# Fitting a minibinder to a RelE/StbE family toxin

How do you cover a patch of nonpolar side chains when it is ringed by charges of both signs? Burying the patch shields it from water, but any charge buried along with it needs a partner. That is the problem posed by this site on a bacterial type II toxin-antitoxin mRNA interferase toxin of the RelE/StbE family.

The target: MKLFRTESFKRDFQSLPKDLQPRAEKAILLLAENPRHPSLRAKKIKGTKDSWEASVTMSHRIVYTLVDDTLILRRIGTHNILKRVPR

The starting design, a 91-residue minibinder: MSDERLAEVLDIMLEEAAQEVKEKGASSEEAEEILRSALRQLLEFVEEFNPGFSLEKYLSERIRKALESGGKFYLVGNYISIFLIYRRKSQ

The two are predicted to dock like this:
């Protein structure tokens, strides 16, 4: 499984509180190993073809899209990020 | 990666860049910086996953569709800007 971080994701990540960044990195690594891991609580985003959300904490999520064997990491942040994911 | 799947990923990248420009109320300088970073990323992705893919053809077609379909108007200017930046690099 390959990971590809969009520039929007990189900027979102740098904007996270610094104490959350290690947890976000753990979630990213777990996504790369097994995106179906139960602790990620992965959910498909309604109205999208291949877009998903995974948990970093109770309040923070990663939005990603799976294309072939590649995880495209798109956004990271609070739930308002999920409302802005392009369809 | 097939041309079709690659194009889907590039669509996602360009839409996210355009949406970020809109969300920030970006100045023209900030918008150009976001769009340049998106183009750099498109080039990196194409090189890694399908180096034979024609980014020029892809961008030209997307600009044509945006102008013809009446899609999101803020996207048209962003696609044109990205294409112009790309053409400067490819000369």
């Amino acid at each position: 499984m390959k990971l590809f971080r969009t520039e929007s994701f990189k900027r979102d990540f740098q904007s996270l509180p610094k104490d959350l960044q290690p947890r976000a990195e753990k979630a990213i690594l777990l996504l790369a190993e097994n995106p179906r891991h139960p602790s990620l609580r992965a959910k498909k985003i309604k109205g999208t073809k291949d877009s998903w959300e995974a948990s970093v904490t109770m309040s923070h999520r990663i939005v990603y899209t799976l294309v072939d064997d590649t995880l495209i990491l798109r956004r990271i942040g609070t739930h308002n990020i999920l409302k802005r994911v392009p369809r | 990666m097939s041309d079709e799947r690659l194009a889907e990923v590039l669509d996602i990248m360009l839409e996210e860049a355009a949406q970020e420009v809109k969300e920030k109320g970006a100045s023209s300088e900030e918008a150009e910086e976001i769009l340049r970073s998106a183009l750099r990323q498109l080039l990196e992705f194409v090189e890694e996953f399908n180096p034979g893919f024609s980014l020029e053809k892809y961008l030209s077609e997307r600009i044509r569709k945006a102008l013809e379909s009446g899609g999101k108007f803020y996207l048209v200017g962003n696609y044109i800007s990205i294409f112009l930046i790309y053409r400067r690099k490819s000369q």

All structures and binding changes here come from computation, and none is measured in the lab.

The target's strands display F4, V67 and I72, along with the basic R74 and R75, while a helix carries E7, S8 and R11. The binder meets this surface with helices 1 and 2. Each mutant is built on the best design so far, called the reference, and compared with it.

## I12S

The predicted consequence of I12S for complex formation is a loss. On binder helix 1, I12 rests against the target's T65 and R74. Serine makes a hydrogen bond to R74 but gives up that packing, and binder E15 loses touch with target P86. In this setting, the polar contact apparently cannot repay the loss.

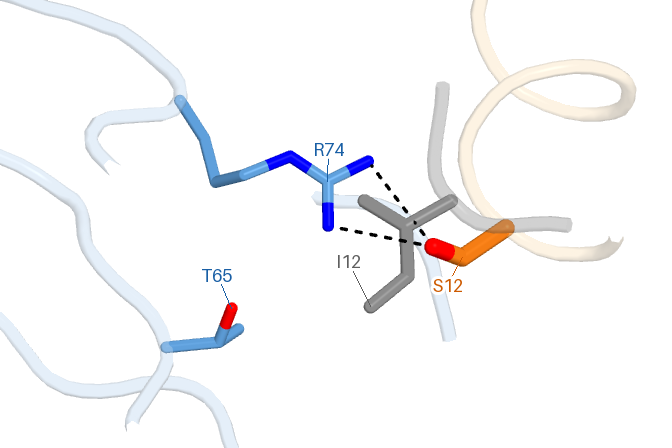
I12S beside target T65 and R74, with the old side chain in gray, the new one in orange and target residues in blue. In every panel, a dashed line is a polar contact in that particular model; a bond that most other predictions lack is treated as absent in the text.

## E20A

The computed verdict on E20A is neutral for binding. The helix 1 glutamate forms a hydrogen bond with target S8 and a salt bridge with R11, whereas alanine only grazes R11. Exposed ion pairs often earn little because water solvates the separate charges well, which may apply here. The reference keeps E20.

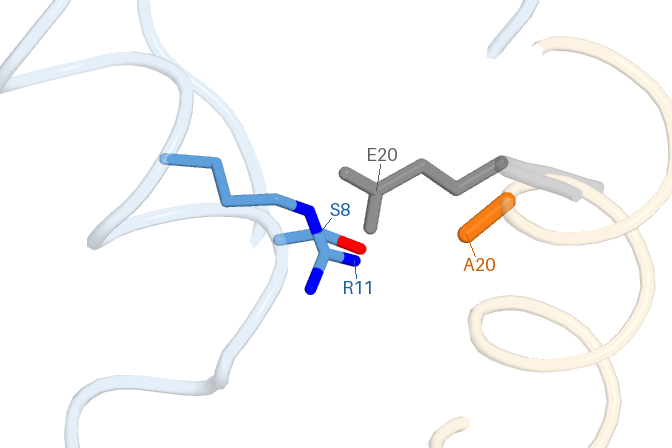
E20A with target S8 and R11.

## S37F

The modelled effect of S37F on binding is detrimental. On helix 2, S37 sits against target E7 and hydrogen bonds to R11. Phenylalanine cannot make that bond and hardly meets E7, suggesting that a small polar group suits this charged spot better.

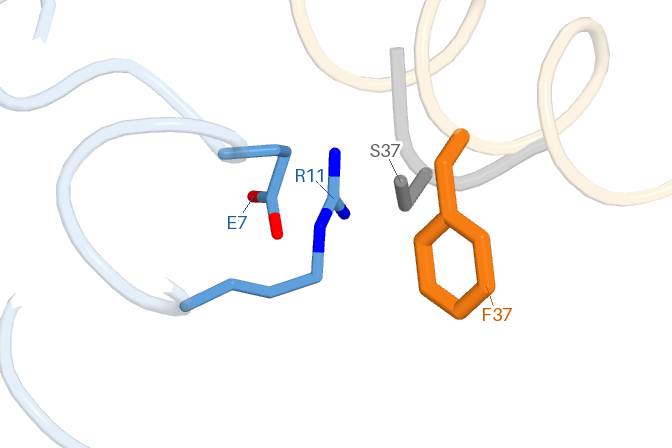
S37F with target E7 and R11.

## E23A + F49G

According to the model, E23A + F49G likely diminishes binding greatly. In the reference, E23 on helix 1 pairs with target R75 and R84, and F49 on helix 2 leans on target K2 and T70. The mutant cannot be placed reliably on the target. Losing the charge, losing the ring or loosening a helix with glycine could each be responsible.

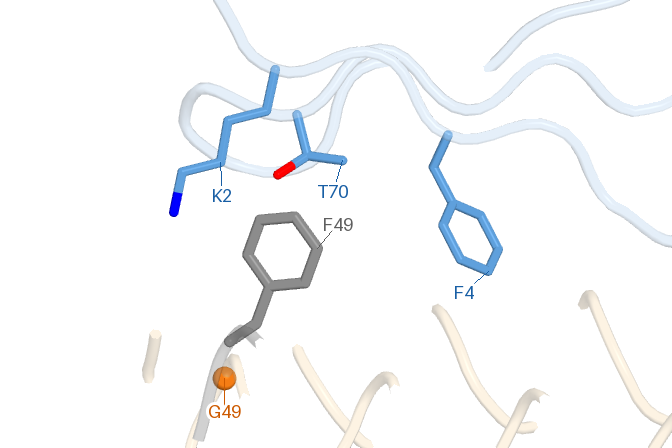
F49G with target K2, F4 and T70.

## Q41P

For the binder carrying Q41P, predicted association is strongly disfavored relative to the reference. Q41 on helix 2 lies across target F4, T6 and E7, hydrogen bonding to E7 and to the target backbone at R5 and E7. No trustworthy bound arrangement emerges with proline, which lacks a backbone NH and probably disrupts the helix.

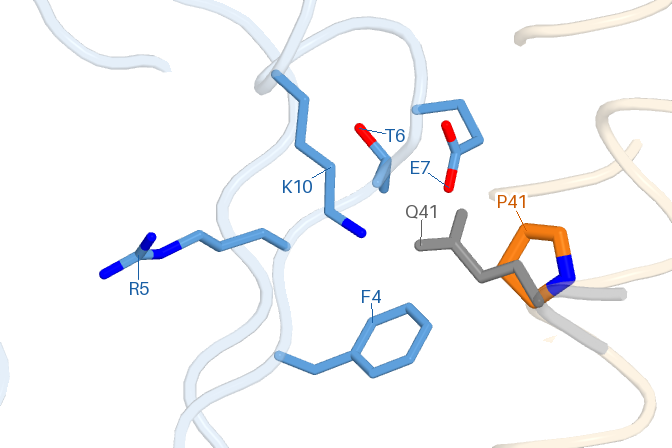
Q41P with target F4, R5, T6, E7 and K10.

## Q19F + Q41S

As a result of Q19F + Q41S, predicted affinity is gained. On helix 1, Q19 only brushes target R84, while F19 settles against it, as aromatic rings often do with arginine. S41 sheds most of the glutamine's contacts but keeps a hydrogen bond to the backbone of target E7.

Nearby, binder R40 now meets target E7, and binder E44 and F49 reach target F4. A smaller residue may let helix 2 sit closer, though neither mutation is tested alone. Both enter the new reference.

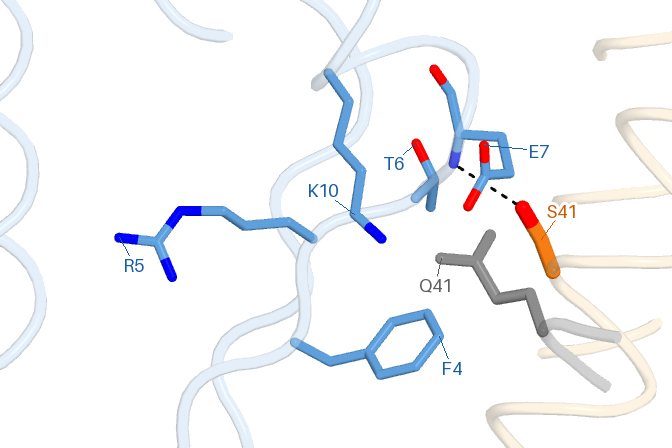
Q41S with target F4, R5, T6, E7 and K10.

## V9F

V9F brings a large predicted loss in complex formation. V9 on helix 1 nestles against target V67 and I72. Phenylalanine keeps both and adds T65, so the contacts alone do not explain the drop. The ring may simply be too bulky for a comfortable fit.

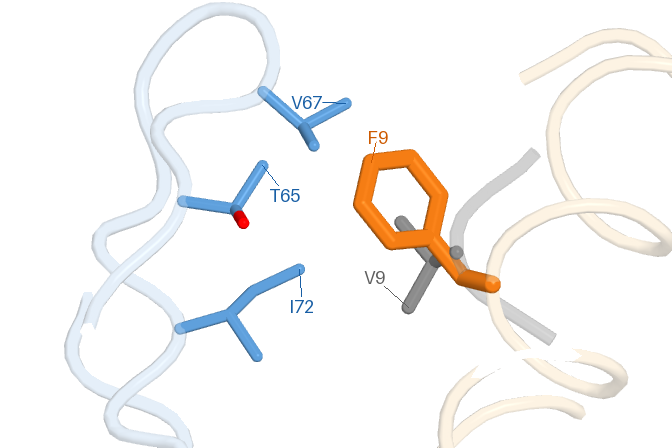
V9F with target T65, V67 and I72.

## S41A

S41A is computed to be destabilizing for binding. Alanine still touches target E7 but has no hydroxyl to bond with its backbone, and binder R40 loses its packing there too. New hydrogen bonds from helix 1 to target T6 and S8 do not compensate. The backbone bond, which glutamine and serine both supply, seems worth having.

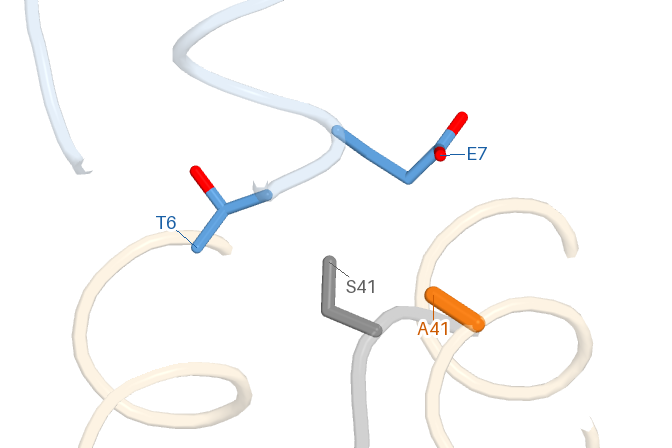
S41A with target T6 and E7.

## E20F

The predicted effect of E20F on binding is unfavorable. In this reference, E20 only skims target R11, R75 and R84, and phenylalanine makes just a glancing contact with R75. Since alanine is tolerated in the starting design, the cost may come from placing a large nonpolar ring among charges.

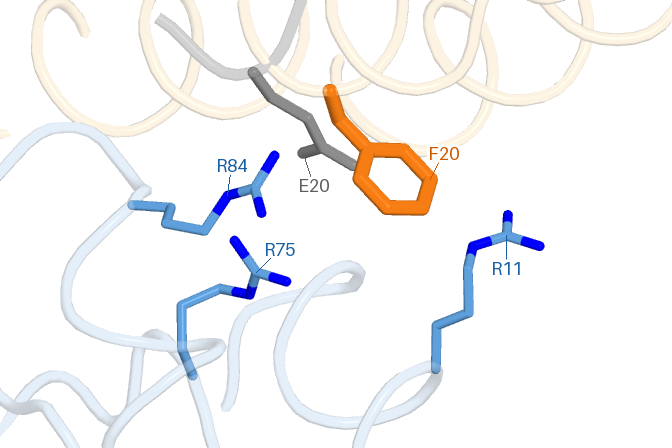
E20F with target R11, R75 and R84.

## M1E

The model suggests that M1E sharply weakens binding. M1, in the binder's N-terminal loop, lies against target V67, whereas glutamate finds no lasting partner. The binder shifts, and its S41 loses the bond to the backbone of target E7. An acid is plausibly a poor neighbor for the target's nonpolar V67 and acidic D68.

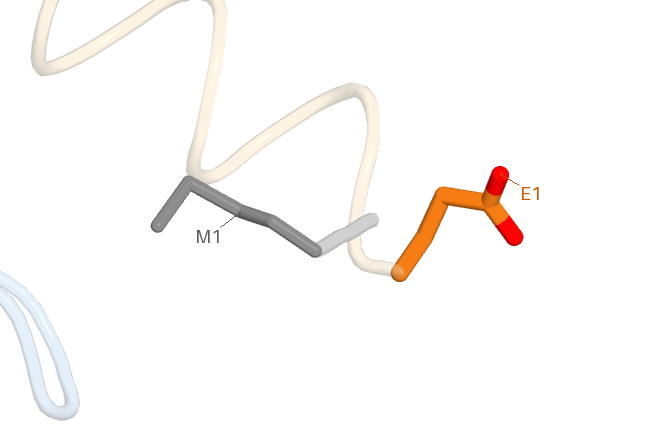
M1E, with the old binder laid onto the new pose and no target residue near enough to draw.

## E16D

With E16D, predicted association is favored over the reference. E16 on helix 1 stretches along target R74, R75 and P86 and forms a salt bridge with R74. The shorter aspartate keeps only the bridge. Meanwhile, binder M13 reaches target T6, and binder E15 trades target P86 for a salt bridge with R87. A shorter acid may let the helix seat better while preserving the ion pair. E16D is carried forward.

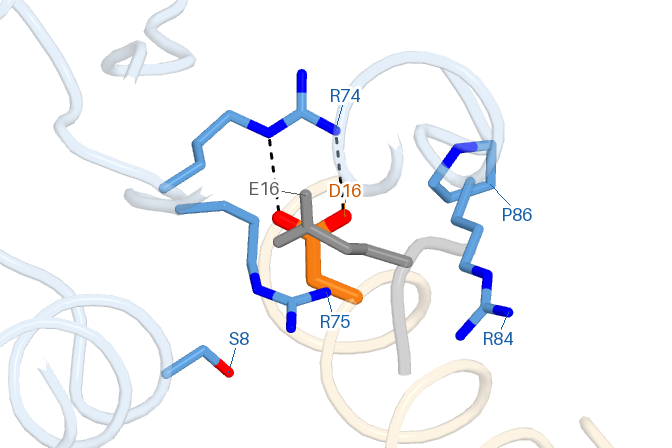
E16D with target S8, R74, R75, R84 and P86.

## I12S

Made on the reference that now carries D16, F19 and S41, I12S gains predicted affinity. Isoleucine here touches target T65, R74 and R87, while serine touches only R74. Binder D16, a helical turn away, now presses against target R74 and R75, although binder V9 loses target V67 and the E15 bridge disappears.

The same mutation hurts the starting design, so its value depends on the surrounding sequence. Perhaps shrinking position 12 pays only when the shorter D16 can use the room. I12S joins the reference.

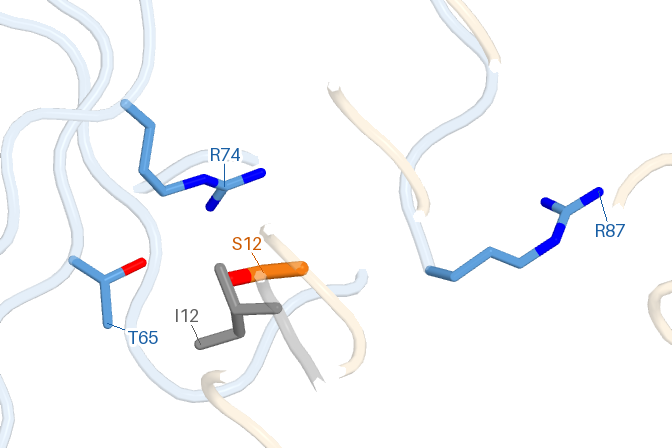
I12S with target T65, R74 and R87.

## E8D + E48M

E8D + E48M makes no clear difference to predicted complex formation. On helix 1, D8 preserves the salt bridge to target K49 and no longer sits near the like-charged target D50. On helix 2, M48 turns a faint contact with target F4 into real packing. Both look helpful, yet together they bring no evident benefit, and neither is kept.

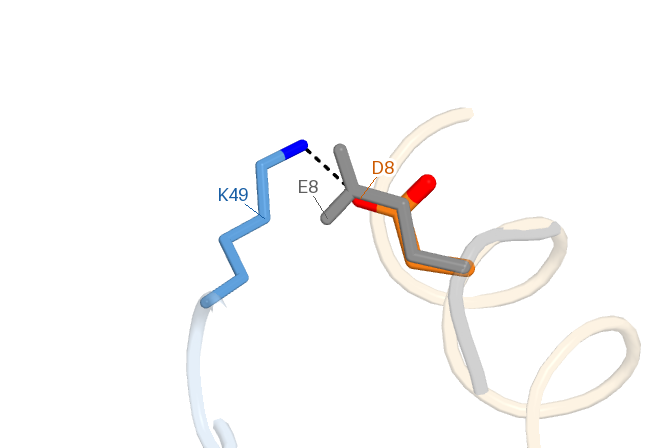
E8D with target K49.

## E8R + D16M

The computed verdict on E8R + D16M is severely destabilizing for binding, and the mutant's position on the target is uncertain. Arginine puts a positive charge where E8 pairs with target K49, and methionine removes the acid facing target R74. Both plausibly spoil the charge match, but their shares cannot be separated.

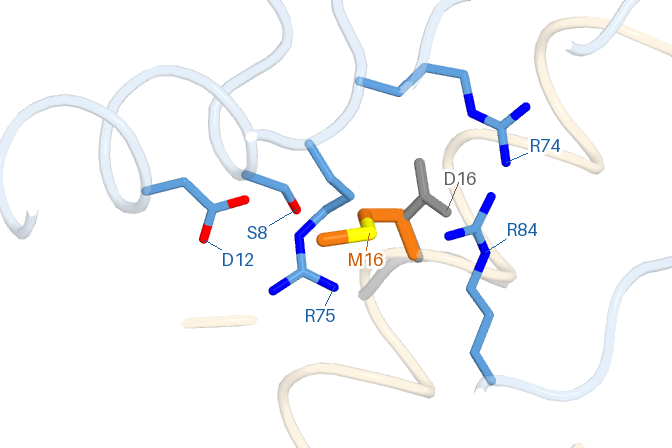
D16M, with the mutant laid onto the earlier design's pose, beside target S8, D12, R74, R75 and R84.

## R5K

The expected effect of R5K on binding is neutral. The binder's R5, on helix 1, bridges to target D50 and D68 and lies against V67. Lysine retains the D68 and V67 contacts, so a long, positive side chain appears sufficient. The reference keeps arginine.

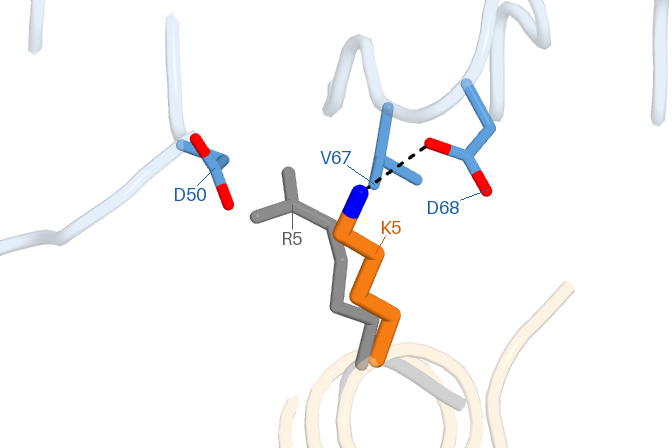
R5K with target D50, V67 and D68.

## S69K

From what the model says, S69K likely leaves binding about the same. The position is on binder helix 3, where neither serine nor lysine makes a persistent contact with the target. The mutation is not adopted.

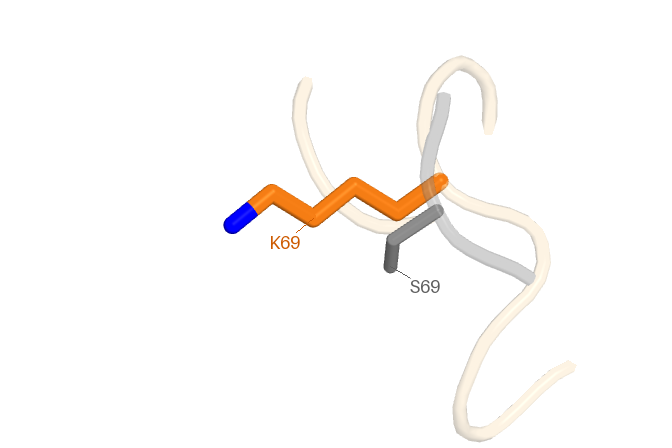
S69K, with no target residue near enough to draw.

## I12S + E16D + Q19F + Q41S

The best design carries these four mutations and is predicted to bind far better than the start, with a confidently modelled interface.

Its sequence: MSDERLAEVLDSMLEDAAFEVKEKGASSEEAEEILRSALRSLLEFVEEFNPGFSLEKYLSERIRKALESGGKFYLVGNYISIFLIYRRKSQ

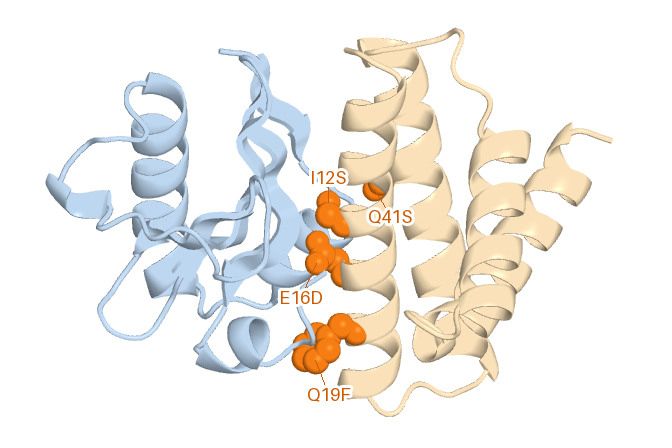
The final complex, with the target in pale blue, the binder in pale orange and side chains that differ from the start as orange spheres.

## What this target wants from a binder

The predictions favor nonpolar cover for the target's strands: binder M1 on V67, a compact V9 on I72, and M13, F45 and F49 around F4. At the rim they favor complementary charges, with acids at binder positions 8, 16 and 23 facing target K49, R74 and R75, and arginine or lysine at position 5 facing target D68. Aspartate is preferred over glutamate at 16, while the evidence for 8, 23 and 49 comes only from paired mutations.

Small hydrogen-bonding residues are favored at binder positions 37 and 41, against the target helix. Phenylalanine at 19, beside target R84, is favored together with S41, and serine at 12 is favored only in the design already carrying D16, F19 and S41.

The predictions argue against aromatic bulk at binder positions 9, 20 and 37, an acid at position 1, and proline or alanine at 41. They also caution against chasing extra contacts, since at this site a shorter side chain that keeps the useful bond can do better than a longer one that touches more.